An exposed aspartate gives this site its character: it is the only acidic residue in the patch, set on a helix among proline, alanine and lysine. The target is the redox-sensing transcriptional repressor from Clostridium sp. KNHs216, or one domain of it, and the binder is a nanobody. All poses and outcomes here are computed from a model's own judgement of the interface; none is measured.

Target sequence: MEEINPVPGPKAVRQSRKTDAVVLVGVGKLGKALMSYAGYSVYDLDILAGFDVDPRIIKKGAYGKPVYPVGRLNEICRRLDAKIGVITTPGSCAQPVCDALVKAGIVAVWNYSSVRLKAPPQVMVHHEDMTGSLRRLAEYASKH

Starting nanobody sequence: EVQLVESGGGLVQAGGSLRLSCVASGITISKNIMAWYRQPPGNERDWVATIGDDRTTYADSVKGRFTVSRDNAKNTLYLQMNSLEPEDTATYYCWDLQNNIWGQGTLVTVSS

In silico complex, binder last:
Amino acid sequence: MEEINPVPGPKAVRQSRKTDAVVLVGVGKLGKALMSYAGYSVYDLDILAGFDVDPRIIKKGAYGKPVYPVGRLNEICRRLDAKIGVITTPGSCAQPVCDALVKAGIVAVWNYSSVRLKAPPQVMVHHEDMTGSLRRLAEYASKH
Amino acid sequence: EVQLVESGGGLVQAGGSLRLSCVASGITISKNIMAWYRQPPGNERDWVATIGDDRTTYADSVKGRFTVSRDNAKNTLYLQMNSLEPEDTATYYCWDLQNNIWGQGTLVTVSS
Repeated sequence: MEEINPVPGPKAVRQSRKTDAVVLVGVGKLGKALMSYAGYSVYDLDILAGFDVDPRIIKKGAYGKPVYPVGRLNEICRRLDAKIGVITTPGSCAQPVCDALVKAGIVAVWNYSSVRLKAPPQVMVHHEDMTGSLRRLAEYASKH
Repeated sequence: EVQLVESGGGLVQAGGSLRLSCVASGITISKNIMAWYRQPPGNERDWVATIGDDRTTYADSVKGRFTVSRDNAKNTLYLQMNSLEPEDTATYYCWDLQNNIWGQGTLVTVSS
């Protein structure tokens, strides 16, 4: 029985480079949702590990991925050769977490927290503002 | 046992200065990401400053007025606060990110 084949393209070129390792800090509801998404592999990306401070979450893991204490960020990021970090912590924790990721060798940060982050010029930070996006839509709708 | 103990808080007039200390025992903080937070009366705890190896970051509200530093020989984190304003009134806490340990806090009151 034949499986559905994907569209032509990138998979045929795939293996000139390895999957880029991503780590995520803040394994709450949003963090788990992002860790559960399988579509990153289309871009040769994989979230390999989570980090949290809650021992219950660390013990349980998420979606078959390990969750480590944040104190092990430096060790684990270097072991994985991770260059991309995702922040899904509460806003009050986001800046020290960003600072810890930078110390651990992260050069690109995907920020889902509620605060904008300060980082050295060589570190790219992309801020996700989902609530601001919804507010802009609501403002438009209220005038129409 | 493992703990962080803040001290140096008190009453100071606007424009004045204070230096807070956070002494660690039972752990070594010299390589850790450490942070200062503050909790104004009736409000949530806000991030103030972070110190890592050679890099420090500051909240915009305190940048240029506050300086975080540490003395590894004394296993102590400092917050030098200059040009204090009444809105700086808060209980100040230190946090060790690696160990997820908070101090008990020290109260700073800035009068006008």

Numbering runs sequentially along each chain, not by an antibody scheme. The aspartate is D99 of the target. In the starting design, binder R55 forms a salt bridge with it, and binder T50 and T57 hydrogen-bond to it, all three from CDR2. Binder D53 and D60 pair with target K103 and K118. Binder L97, in CDR3, packs on a greasy strip made by target V70, P96, V97 and A100, while framework Y37 and W47 rest near P96. Each variant below is built on the best design so far and replaces it only if predicted to be better.

The first variant carries two substitutions, T28I in CDR1 and T57N late in CDR2. T28 makes no steady contact with the target, whereas T57 hydrogen-bonds to D99 and packs against it. The pair is predicted to be strongly harmful, and the starting design stays in place. The model finds no reliable pose, so there are no new contacts to read, and nothing here separates the two substitutions.

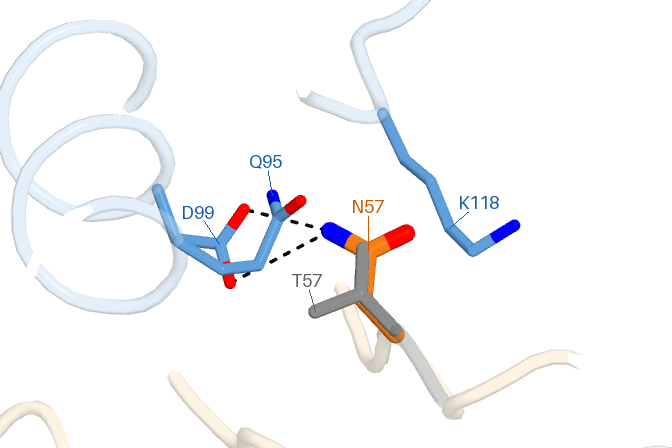
Binder T57N, with the old threonine in gray, the new asparagine in orange and target residues Q95, D99 and K118 in blue. Throughout, dashed lines are the polar contacts of just the one model drawn; the description keeps to bonds found in a majority of the models.

The next variant makes T57N alone, again replacing the threonine that touches D99. By itself, the substitution is predicted to be strongly harmful. Once more no dependable pose emerges. Both side chains are polar and can hydrogen-bond, so the chemistry offers no obvious reason, and the contacts do not supply one.

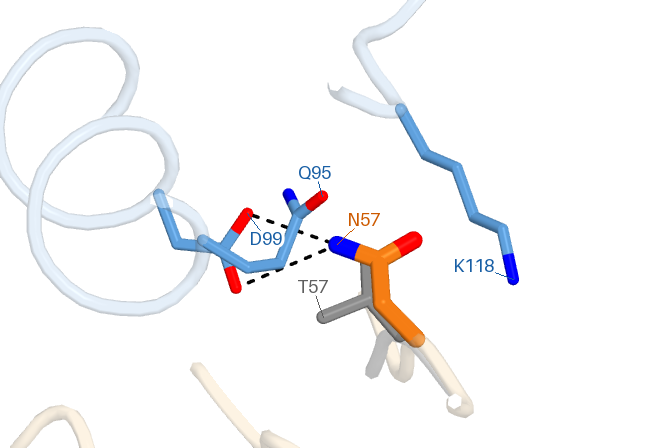
Binder T57N alone, beside target residues Q95, D99 and K118.

G52A adds a single methyl group in CDR2, at a glycine with no steady target contact. This variant is predicted to be strongly helpful, and A52 is carried forward. The new alanine only grazes D99, and T57 gives up its packing on D99 while keeping the hydrogen bond. So slight a contact hardly explains so large an effect; alanine is less flexible than glycine, and a steadier loop is one possible reason.

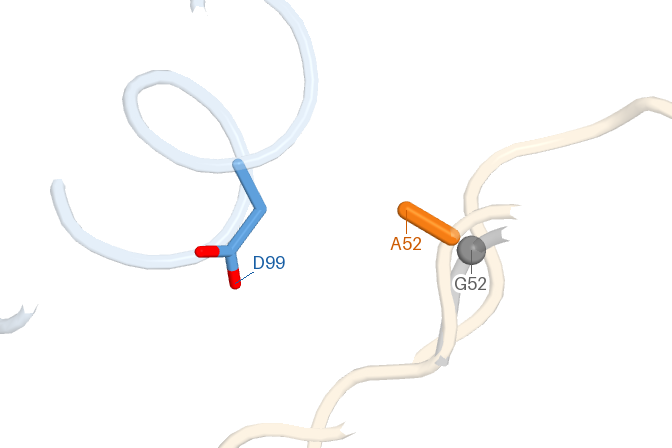
Binder G52A, next to target residue D99.

T57N is now tried again, this time with A52 present. In this background T57 packs on target Q95 and K118 and hydrogen-bonds to D99. Here the substitution is predicted to be harmless, with no real gain or loss, so threonine is kept. N57 reproduces all of those contacts; I33 gains packing on P96 and D99, while T50 loses its hydrogen bond to D99. Asparagine's polar side chain can evidently serve in the same role, and its effect seems to depend on the surrounding loop.

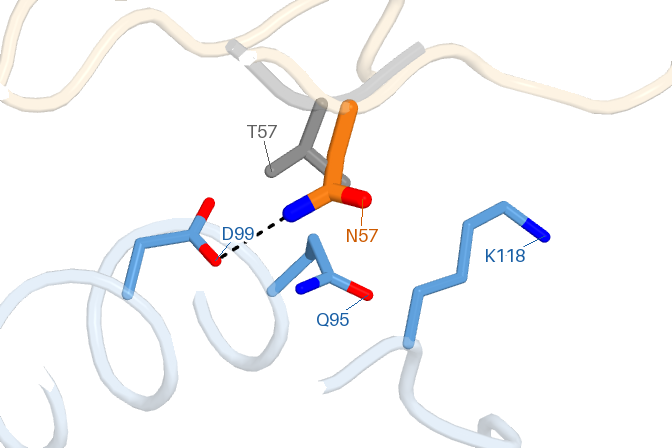
Binder T57N in the A52 background, with target residues Q95, D99 and K118.

T50R puts a long, positively charged side chain where a small threonine packs on P96 and D99 and hydrogen-bonds to D99. The variant is predicted to be strongly harmful, and it is dropped. The model no longer places the binder with confidence. Arginine's charge should suit an aspartate, so its much greater size is the likelier problem, though without a pose this remains a guess.

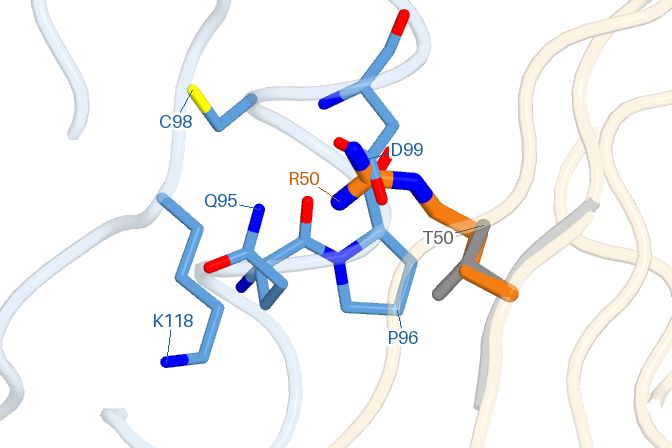
Binder T50R, laid onto the earlier design's pose, near target residues Q95, P96, C98, D99 and K118.

T28I and T57N return together, now alongside A52. T28 still has no steady contact, and T57 still touches Q95, K118 and D99. The pair is predicted to be harmless, about level with the best design so far, which is retained. I28 remains without steady contact and N57 keeps the contacts of T57, while I33 gains packing on D99 and R55 on V102. Neither substitution removes a polar contact, which fits the small effect.

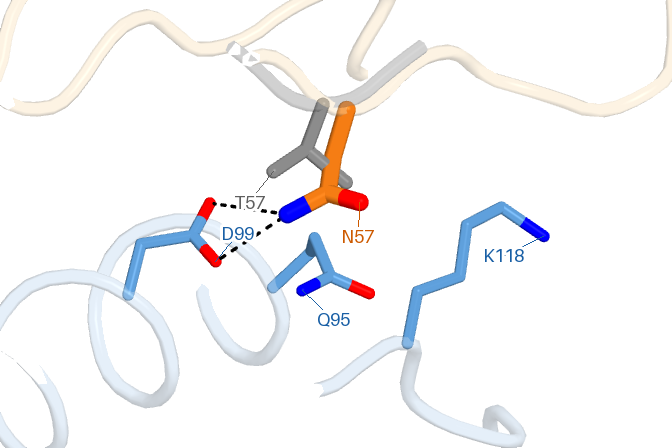
Binder T57N, from the variant that also carries T28I, beside target residues Q95, D99 and K118.

A35M enlarges a small CDR1 side chain that makes only marginal contact with target P96. It is predicted to be clearly harmful, though less severely than T50R, and A35 stays. M35 packs on V70 instead, and the whole binder settles in a different pose. The longer side chain probably does not fit the original arrangement, so one new greasy contact comes at the cost of the old placement.

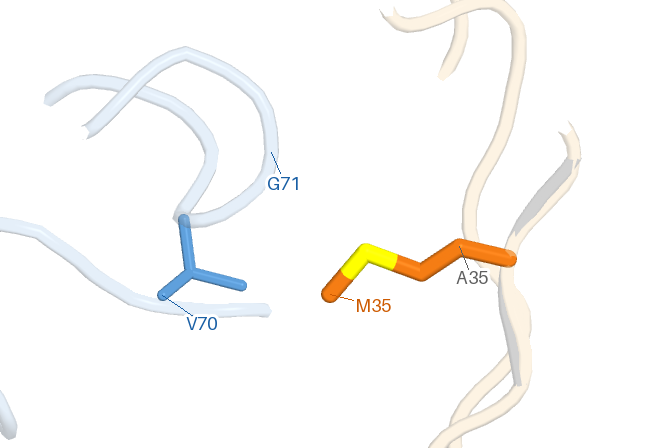
Binder A35M, with the old binder laid onto the new pose, near target residues V70 and G71.

A52L revisits the position where alanine lightly touches D99, and extends the side chain to a bulky leucine. The model expects this to be strongly harmful, so A52 is retained. Its pose cannot be trusted, and no new contacts can be assigned. Size is a plausible reason: one methyl is accepted here, whereas a larger greasy group beside a charged residue apparently is not.

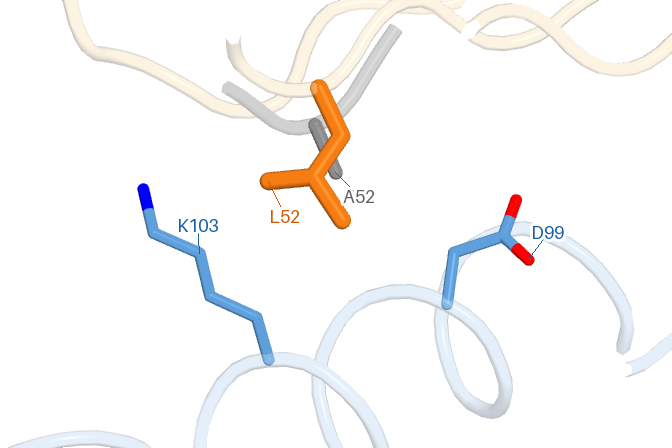
Binder A52L, near target residues D99 and K103.

I33L and Q98W are made together. I33, in CDR1, packs on A100 and K103; Q98, in CDR3, packs on G71. The combination is predicted to be strongly harmful and goes no further. Yet L33 packs on P96, D99 and A100, and W98 reaches V70, G71, N74, A100 and K103, with a backbone-to-backbone hydrogen bond to G71. Against that, K31 loses its backbone hydrogen bond to K103, T50 its packing on P96, and L97 its packing on A100. The bulky tryptophan may displace its neighbors, but the blame cannot be divided.

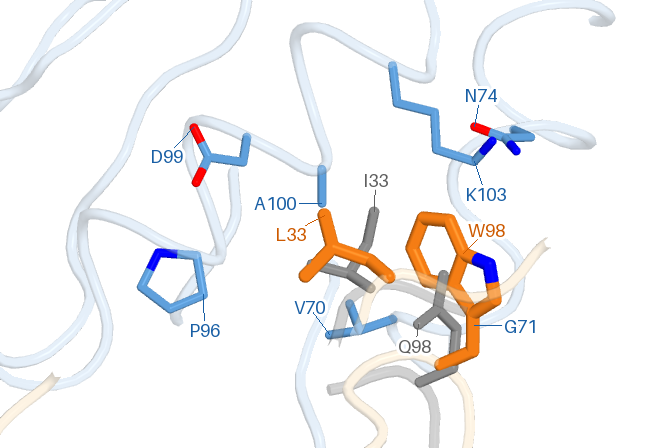
Binder I33L and Q98W, among target residues V70, G71, N74, P96, D99, A100 and K103.

L97E swaps the CDR3 leucine that packs on V70, P96, V97 and A100 for a glutamate. This is predicted to be strongly harmful, and L97 stays. No credible pose remains. A negative charge has no partner among those four nonpolar residues, so the cost of burying it there is a likely reason.

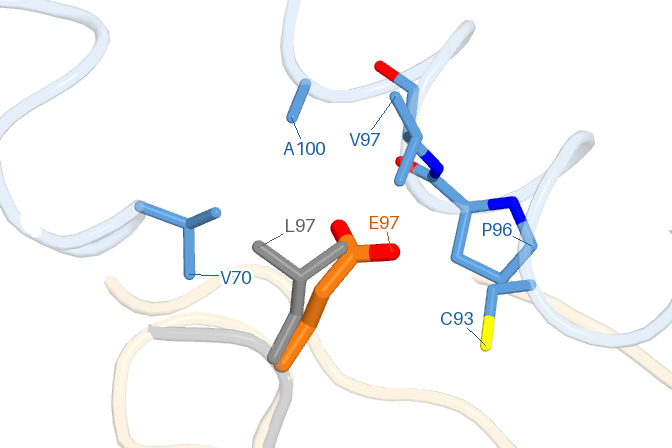
Binder L97E, laid onto the earlier design's pose, near target residues V70, C93, P96, V97 and A100.

Y58L and Q98I come as a pair. Y58, at the end of CDR2, grazes K118, and Q98 packs on G71. Together they are predicted to be strongly harmful, and both are discarded. L58 still grazes K118 and I98 still packs on G71; the one recorded loss is L97's packing on A100. Both substitutions trade polar groups for greasy ones, but the contacts are too similar to account for the size of the drop.

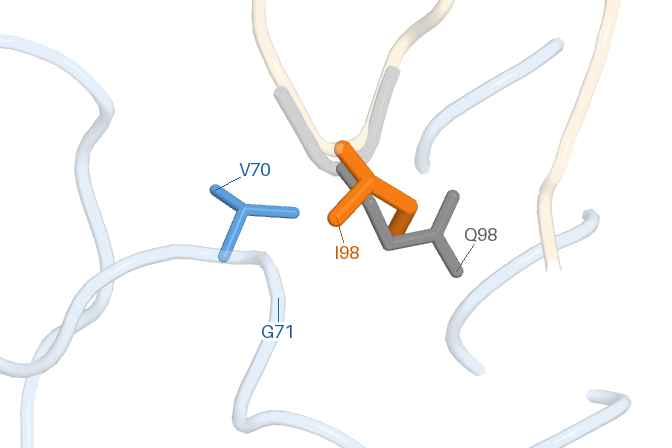
Binder Q98I, from the variant that also carries Y58L, beside target residues V70 and G71.

T28I appears once more, now with Q98N. T28 has no steady contact, and Q98 packs on G71. The pair is predicted to be plainly helpful, and I28 and N98 both join the best design so far. N98 keeps its packing on G71 and adds a backbone-to-backbone hydrogen bond to that residue, while I28 still touches nothing steadily. The shorter amide at 98 may let the loop sit closer, but no variant isolates either substitution.

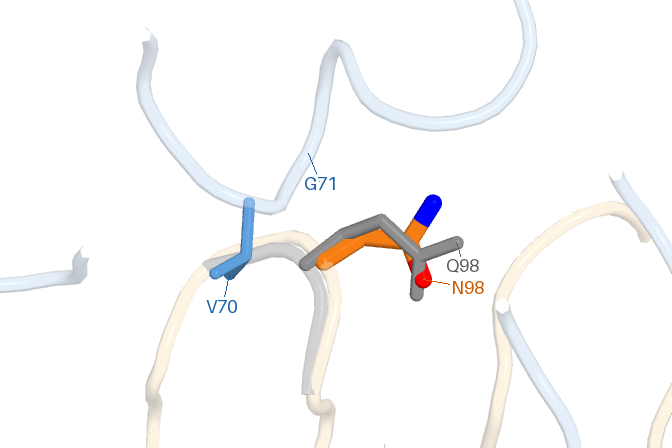
Binder Q98N, from the variant that also carries T28I, beside target residues V70 and G71.

R55Y and L97P alter two busy positions at once. R55 forms a salt bridge with D99 and packs on D99 and P120; L97 packs on V70, P96, V97 and A100. The result is predicted to be strongly harmful, and the parent is kept. Neither new residue can be placed reliably. Tyrosine lacks the positive charge that pairs with D99, and proline is smaller than leucine, so either change could contribute.

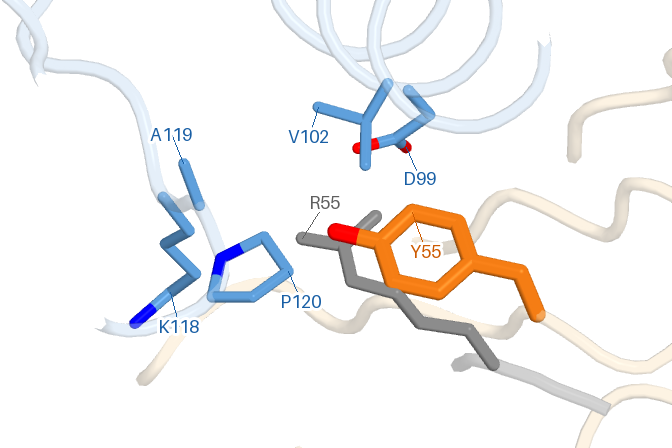
Binder R55Y, from the variant that also carries L97P, near target residues D99, V102, K118, A119 and P120.

L97W keeps position 97 nonpolar but makes it much larger, in place of the leucine that packs on V70, P96, V97 and A100. The variant is predicted to be strongly harmful, so leucine remains. Here too the model commits to no pose. With greasy character largely preserved, excess size is the probable fault.

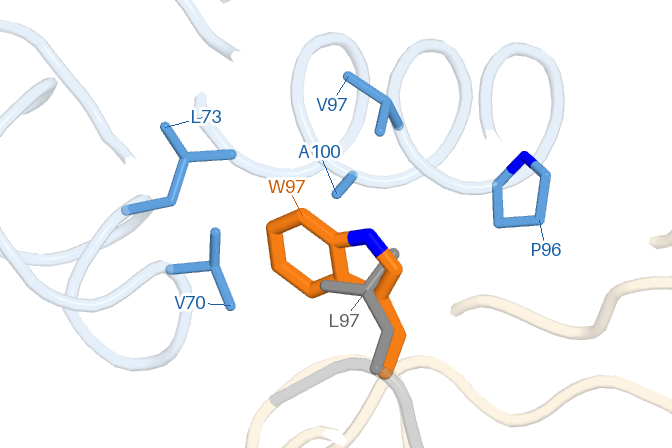
Binder L97W, among target residues V70, L73, P96, V97 and A100.

R55H and T57Y change two CDR2 residues that meet at D99: R55 through its salt bridge, T57 through a hydrogen bond, with further packing on Q95 and K118. The pair is predicted to be strongly harmful and is not retained. The binder moves to a different pose, in which H55 has no steady contact and Y57 packs on K60, G61 and P66 and hydrogen-bonds to the backbone of I58. Weaker positive charge at 55 and greater bulk at 57 could each loosen the original hold on D99.

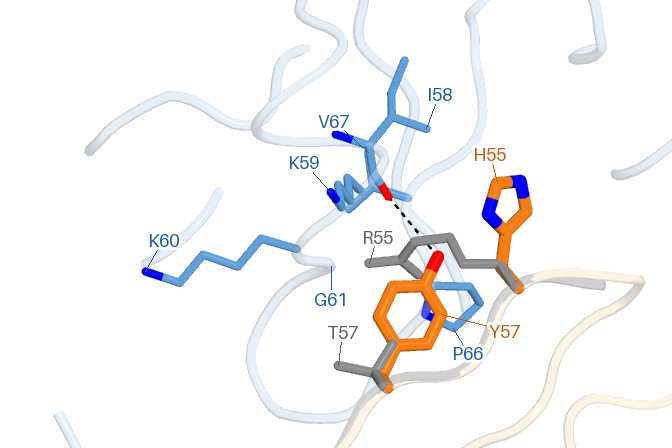
Binder R55H and T57Y, with the old binder laid onto the new pose, near target residues I58, K59, K60, G61, P66 and V67.

T50P and N98D are combined next. T50 packs on P96 and D99 and hydrogen-bonds to D99; N98 packs on G71 and shares a backbone-to-backbone hydrogen bond with it. The model rates the pair as strongly harmful, and neither is carried forward. P50 packs on Q95 and P96 but no longer touches D99, and W47 loses its packing on P96. D98 keeps both contacts with G71, and Y58 gains a backbone hydrogen bond to K118. Proline's side chain cannot hydrogen-bond, which fits the loss at D99, but the added charge at 98 may also matter.

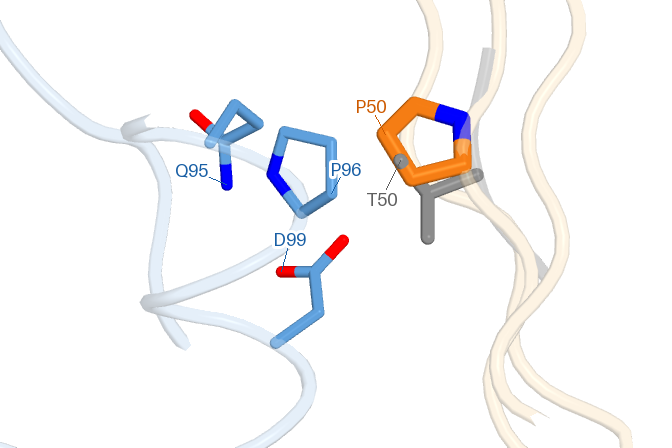
Binder T50P, from the variant that also carries N98D, near target residues Q95, P96 and D99.

I33A and Y58I shrink one side chain and remove a hydroxyl and an aromatic ring from another. I33 packs on A100 and K103, while Y58 grazes K118. The variant is predicted to be clearly harmful, short of the steepest losses, and both original residues stay. A33 touches only A100, and I58 still grazes K118. A52 gains packing on D99 and K103, as T57 does on D99, without rescuing the outcome. Lost greasy surface at 33 is a likely contributor.

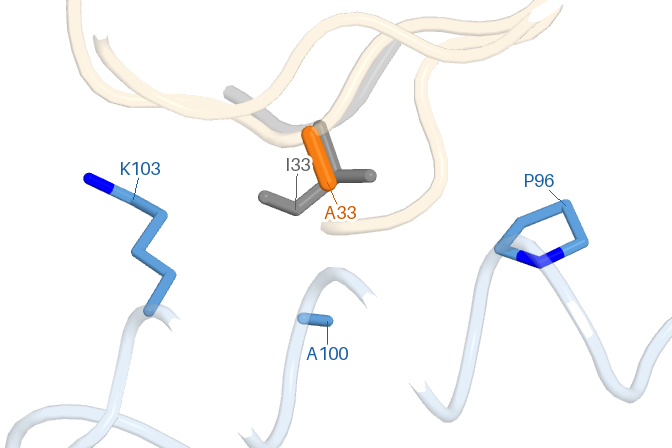
Binder I33A, from the variant that also carries Y58I, near target residues P96, A100 and K103.

R55S tests position 55 alone, replacing the arginine that pairs with D99 and packs on D99 and P120. It is predicted to be strongly harmful, and R55 is retained. S55 has no steady contact with the target. Serine is short and uncharged, so it cannot replace the salt bridge, the simplest explanation for the loss.

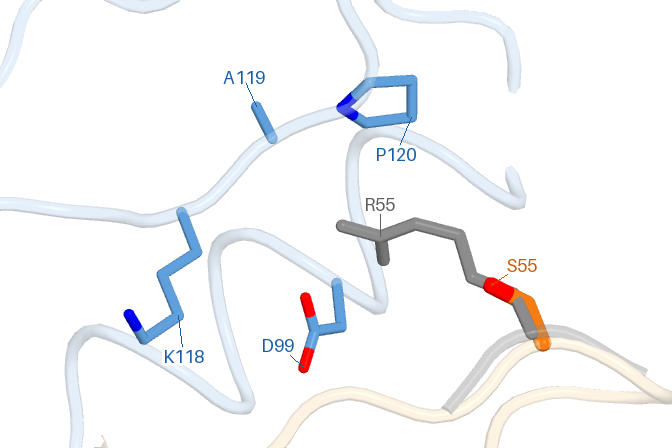
Binder R55S, near target residues D99, K118, A119 and P120.

The best design overall therefore carries T28I, G52A and Q98N, and is predicted to be far better than the starting design.

Final nanobody sequence: EVQLVESGGGLVQAGGSLRLSCVASGIIISKNIMAWYRQPPGNERDWVATIADDRTTYADSVKGRFTVSRDNAKNTLYLQMNSLEPEDTATYYCWDLNNNIWGQGTLVTVSS

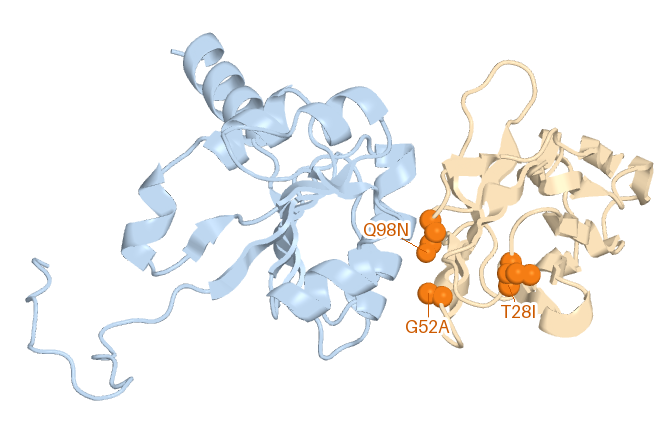
The whole final complex, with the target in pale blue, the binder in pale orange and the side chains of T28I, G52A and Q98N as orange spheres.

What this target wants, as far as the predictions favor anything, is a positive charge held against D99 and a compact greasy side chain on the strip beside it. Arginine at binder position 55 meets the first need: serine alone fails, and tyrosine and histidine fail in pairs. Leucine at 97 meets the second: glutamate is wrong in charge, tryptophan probably too large, and proline fails alongside a change at 55.

Around these, CDR2 favors small side chains. Threonine at 50 packs and hydrogen-bonds at D99; arginine fails there alone, and proline fails in a pair. Alanine at 52 is preferred to both glycine and leucine. At 57, threonine and asparagine are interchangeable once A52 is present, but not before. Alanine at 35 is better left small. Isoleucine at 33 looks useful, though its replacements were only tried in pairs.

At 98, asparagine is favored beside I28, with the credit unresolved; tryptophan, isoleucine and aspartate all appear in failing pairs. The acids at 53 and 60, facing K103 and K118, and the aromatics at 37, 47 and 95, near P96, were never varied, so keeping them rests on their modelled contacts alone. The main things to avoid are losing the charge at 55, placing charge or extra bulk at 97, and crowding the CDR2 residues nearest D99. Extra contacts alone are no safe guide, since the variant with W98 gains several and still fares far worse.